# Fitting a minibinder to a CobW C-terminal domain-containing protein

The site on this CobW C-terminal domain-containing protein poses a mixed chemical problem. Its helices present methionine, leucine and phenylalanine side chains beside several aspartates, so a binder must cover an oily surface next to charges that are costly to strip of water.

Target: MSRDRIPVSIITGFLGAGKSTLLNRLLKDPEMSDAAIIINEFGDVSIDHMLVESAGEGIIELAEGCLCCTVRGELVDTLAELIDGIQTGKLKPVKRVVIETTGLADPAPVMQSVMGNPVIAQNFVLNGMITVVDAVNGLSTLDNHEEAVKQAAVADRLVMTKRTLADASAIAALTARLEALNPRATIEDGDKADWSAAGLLDNGLYDVSSKNADVGRWLGEESGHGHHDHDHDHDHAHGHHHHHDVNRHDASIRSFSIIHDQPIDPMAIDMFVDLLRSAHGEKLLRMKAIVKLSDNPGRPLVLHGVQNIFHTPERLAAWPDPTDQRTRMVLITKDLPEAFVKDLFAAFTGTPGIDRPDRQAMTDNPLAVSGLRF

Starting binder: MNIDKMLDFLSDHGDEYREFFRKLIKFLERRGESGDENRELLRIFLEVMYPGLDEDEIEEVIEIYEE

Every structure and effect here comes from computational prediction, and none is measured. The 67-residue binder meets the site mainly through helices 2 and 3; all residues numbered in the hundreds belong to the target.

## Contacts along helices 2 and 3

R31L/I44Y replaces binder R31, which rests on target F340, and I44, which lies against L275, S278 and A279. For this variant, the predicted strength of binding shrinks sharply. No reliable pose emerges. Tyrosine may be too bulky for position 44, but the loss of arginine could also matter. The starting design remains the running best.

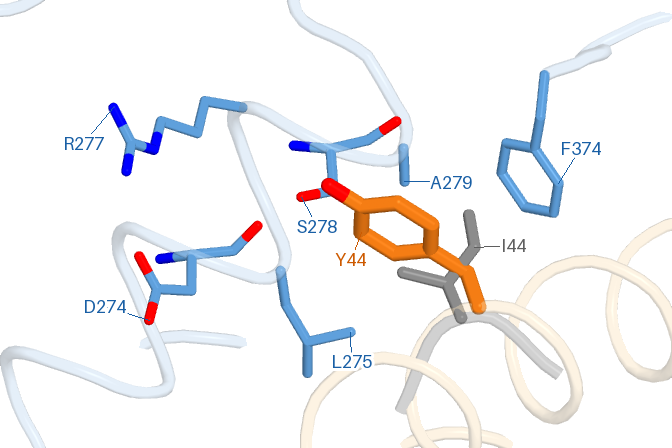
I44Y laid onto the earlier pose near target L275, S278 and A279, with the old side chain gray, the new one orange and target residues blue. The close-ups each come from a single predicted structure, whose polar contacts are dashed; the text counts only contacts that most of the models share.

L41M/I44F changes the same isoleucine along with L41, another neighbor of target F340. This variant probably binds the target worse, and is dropped. The binder sits differently, with F44 against D343, L344 and A347 and M41 just grazing A347. A ring may fit poorly in the original seat of I44, though neither mutation is tested alone.

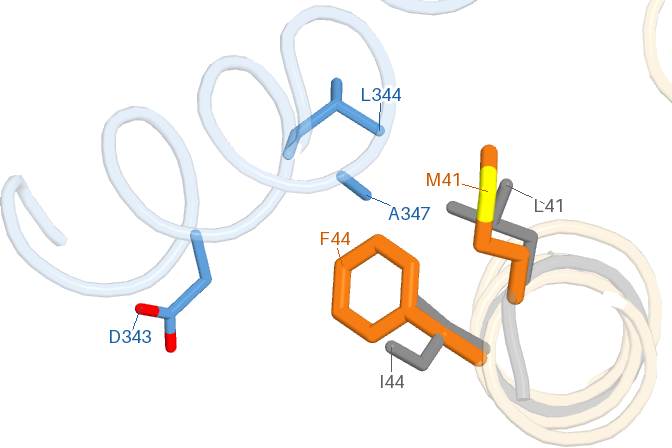
L41M/I44F near target D343, L344 and A347, with the old binder laid onto the new pose.

F20Y adds a hydroxyl to a binder ring that contacts target M267, A268, M271 and F348. In this variant, modelled recognition of the target is better. Y20 keeps all those neighbors and hydrogen-bonds to D265, so it plausibly serves both the oily surface and its acidic edge. As the pose shifts, binder F45 reaches M271 and K23 loses its hydrogen bond to the F348 backbone. F20Y joins the running best.

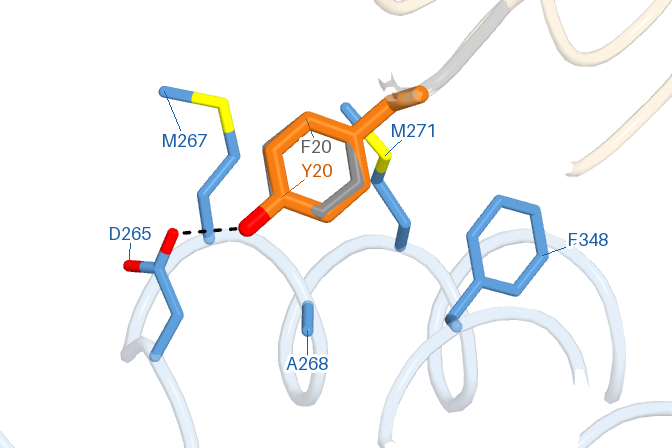
F20Y among target D265, M267, A268, M271 and F348, with the old binder laid onto the new pose.

E29Y alters a helix 2 glutamate with no lasting target contact. Bottom line on E29Y: predicted binding is essentially unaffected. The pose shifts, but the tyrosine also finds no steady partner, which likely explains the result. E29 stays.

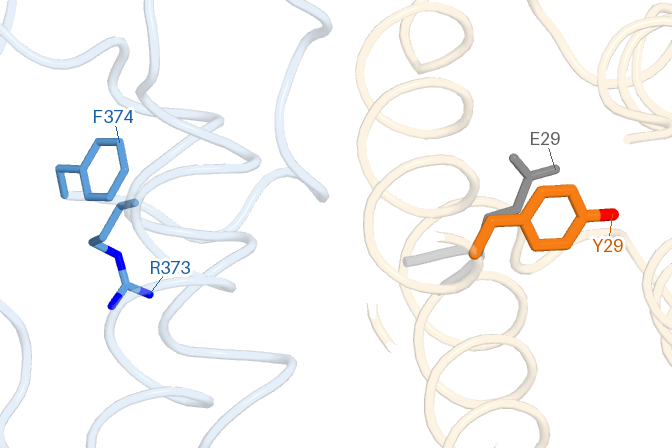
E29Y with target R373 and F374.

## The middle of helix 3 and the chain ends

L41M/F45L changes binder L41, beside target F340, and F45, which now lies on M271 and F348. Should this pair be adopted, the target is expected to be held far more weakly. The complex has no dependable pose. Leucine may fill too little of the space the ring occupied, although L41M could share the blame. Both are discarded.

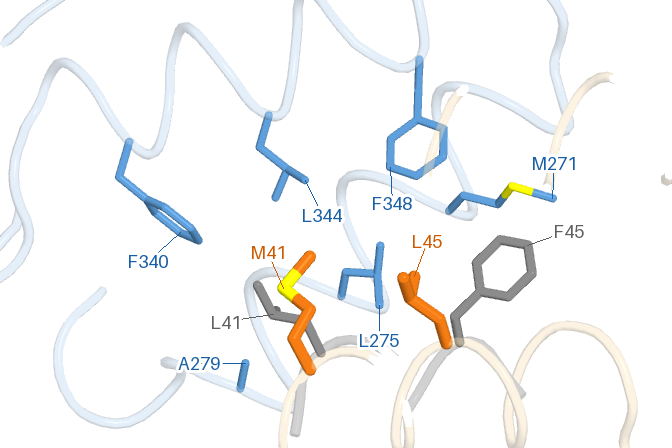
L41M/F45L laid onto the earlier pose, near target M271, L275, F340 and F348.

M1V/F45W enlarges that same ring on M271 and F348 and replaces the binder's first residue, which has no stable contact. The computed strength of binding persists at about the same level. In a shifted pose, W45 touches target M271 and L275, while V1 remains unengaged. Position 45 seems to accept a larger aromatic group without profiting from it, and the running best is unchanged.

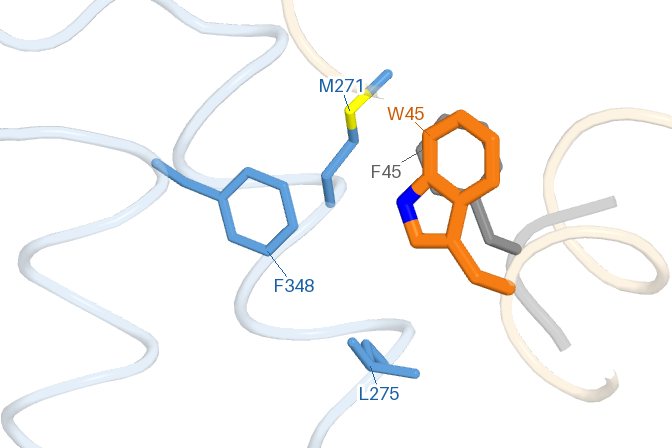
F45W with target M271, L275 and F348.

K26R/E67L mutates a helix 2 lysine and the binder's last residue, neither in regular contact with the target. This variant probably binds about equally well. R26 only brushes target A361, L67 finds no partner, and a shift in pose restores the hydrogen bond from binder K23 to the F348 backbone. These contacts apparently add little, and neither mutation is kept.

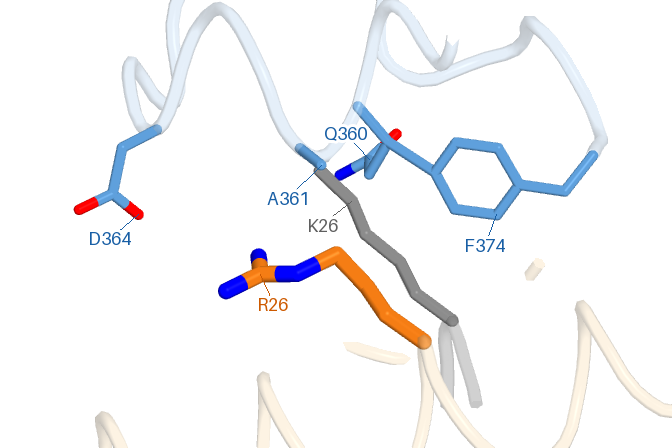
K26R with target Q360, A361, D364 and F374.

## The faces of helix 2

L24F/F27Q replaces binder L24, which touches target F348, and F27, which spans F340, D343, L344 and A347. In this variant, predicted recognition of the target is much poorer. With no trustworthy pose, the new contacts are unknown. Polar glutamine is likely a poor substitute on this largely nonpolar patch, and F24 might also crowd F348. The pair is set aside.

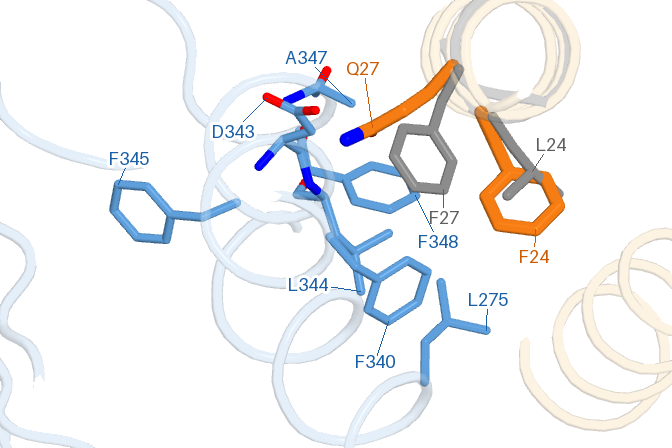
L24F/F27Q laid onto the earlier pose, near target F340, D343, L344, A347 and F348.

E29A trims the unengaged binder glutamate to a methyl group. Bottom line on E29A: modelled binding is about the same. A29 makes no steady contact, though the pose shifts and binder K23 regains its bond to the F348 backbone. With both tyrosine and alanine tolerated, this position appears to matter little to the interface. The running best keeps E29.

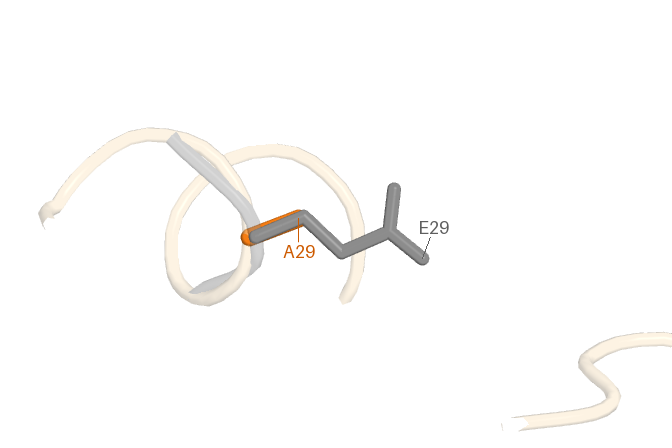
E29A with the old binder laid onto the new pose and no target residue near enough to draw.

D4I/F27R changes helix 1 residue D4, which lacks a steady contact, and the F27 ring over target F340, D343, L344 and A347. Should it be adopted, the target is predicted to be held far more weakly, so it is not carried forward. No convincing pose is found. Arginine could in principle pair with D343, but both polar replacements of F27 accompany large losses. This suggests a need for a hydrophobic side chain, although each comes with a second mutation.

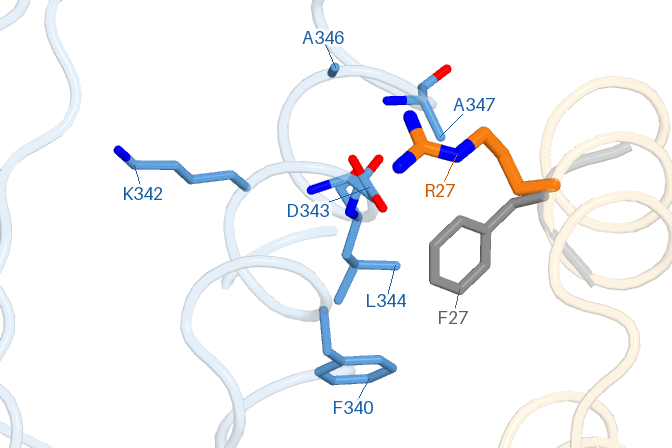
F27R laid onto the earlier pose, near target F340, D343, L344 and A347.

Y20I puts a branched aliphatic group in place of the tyrosine that bonds to target D265 and covers M267, A268, M271 and F348. The predicted strength of binding shrinks greatly. I20 touches the same nonpolar residues but cannot bond to D265, and the return of the K23 bond to F348 does not compensate. Since phenylalanine also trails tyrosine, the hydroxyl probably matters, and the larger drop here suggests that the flat ring does too. Y20 stays.

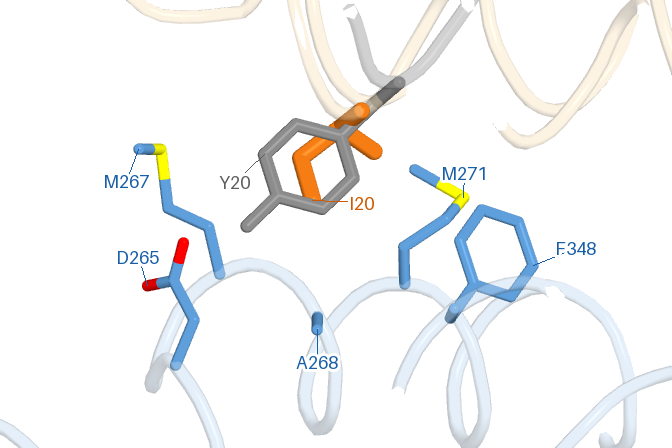
Y20I with target D265, M267, A268, M271 and F348.

## The rim of the interface and helix 4

E19N/M49Y replaces binder E19, which has no persistent contact, and M49, which lies on target M267 and M271. This variant probably binds the target better. The pose shifts, N19 meets D355, and Y49 stays on M271 while hydrogen-bonding to D274. Y49 may echo Y20 by bridging nonpolar surface and an aspartate, while N19 removes a negative charge near D355. Their contributions cannot be separated, and both enter the running best.

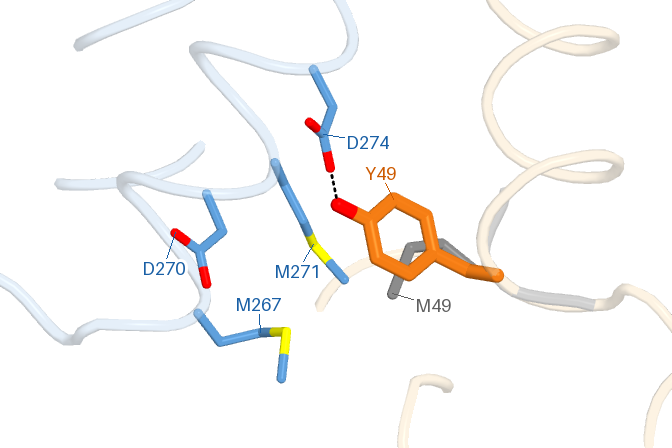
M49Y near target M267, D270, M271 and D274, with the old binder laid onto the new pose.

E66D shortens a helix 4 glutamate that holds no steady contact with the target. In this variant, computed recognition is intact but no better. D66 is likewise unengaged and keeps the charge, so the interface presumably feels little difference. The mutation is not retained.

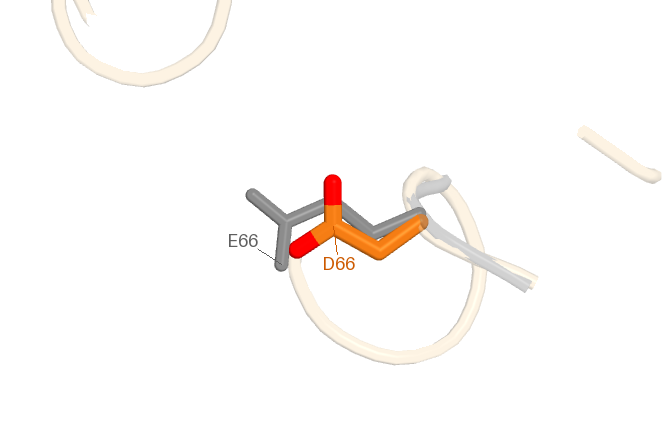
E66D with the old binder laid onto the new pose and no target residue within drawing range.

E37D/V48I shortens binder E37, which leans on and hydrogen-bonds to target H280, and enlarges V48, which only skims D274. Bottom line on E37D/V48I: improved predicted binding. D37 keeps the hydrogen bond without the packing, and I48 settles against D274. The extra carbon may fill a gap, and the shorter acid may lose less flexibility on binding, but either mutation could account for the gain. Both are kept.

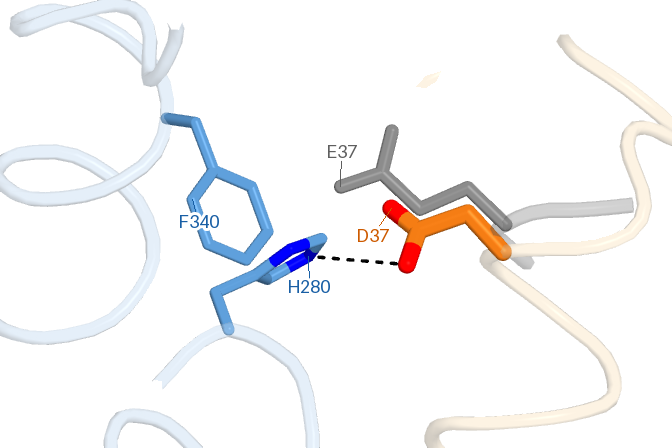
E37D with target H280 and F340.

## The whole interface

The overall best design carries E19N/F20Y/E37D/V48I/M49Y. It is predicted to bind far better than the start, with a confidently modelled interface.

Final binder: MNIDKMLDFLSDHGDEYRNYFRKLIKFLERRGESGDDNRELLRIFLEIYYPGLDEDEIEEVIEIYEE

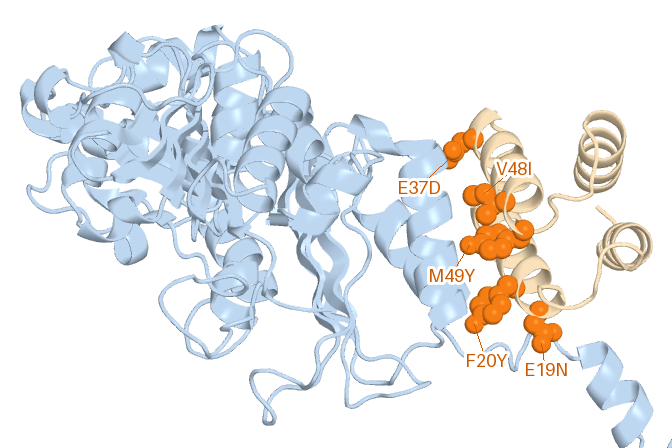
The final complex, with the target pale blue, the binder pale orange and side chains that differ from the start as orange spheres.

The predictions favor a hydrophobic center. Binder Y17 and Y20 cover target M267 and M271, L24 and F45 meet F348, and F27, R31 and L41 gather around F340. Aromatic rings appear to suit positions 20, 27 and 45, and compact isoleucine suits position 44, beside L275, S278 and A279.

At the rim, they favor hydrogen-bond partners, most clearly binder Y20 for target D265. Y49 and I48 at D274, D37 at H280 and neutral N19 are supported only as parts of paired mutations. The changes to avoid are isoleucine at 20 and, on evidence from pairs, polar residues at 27, rings at 44 and a smaller side chain at 45. Mutations at position 29 or the chain ends offer little predicted benefit.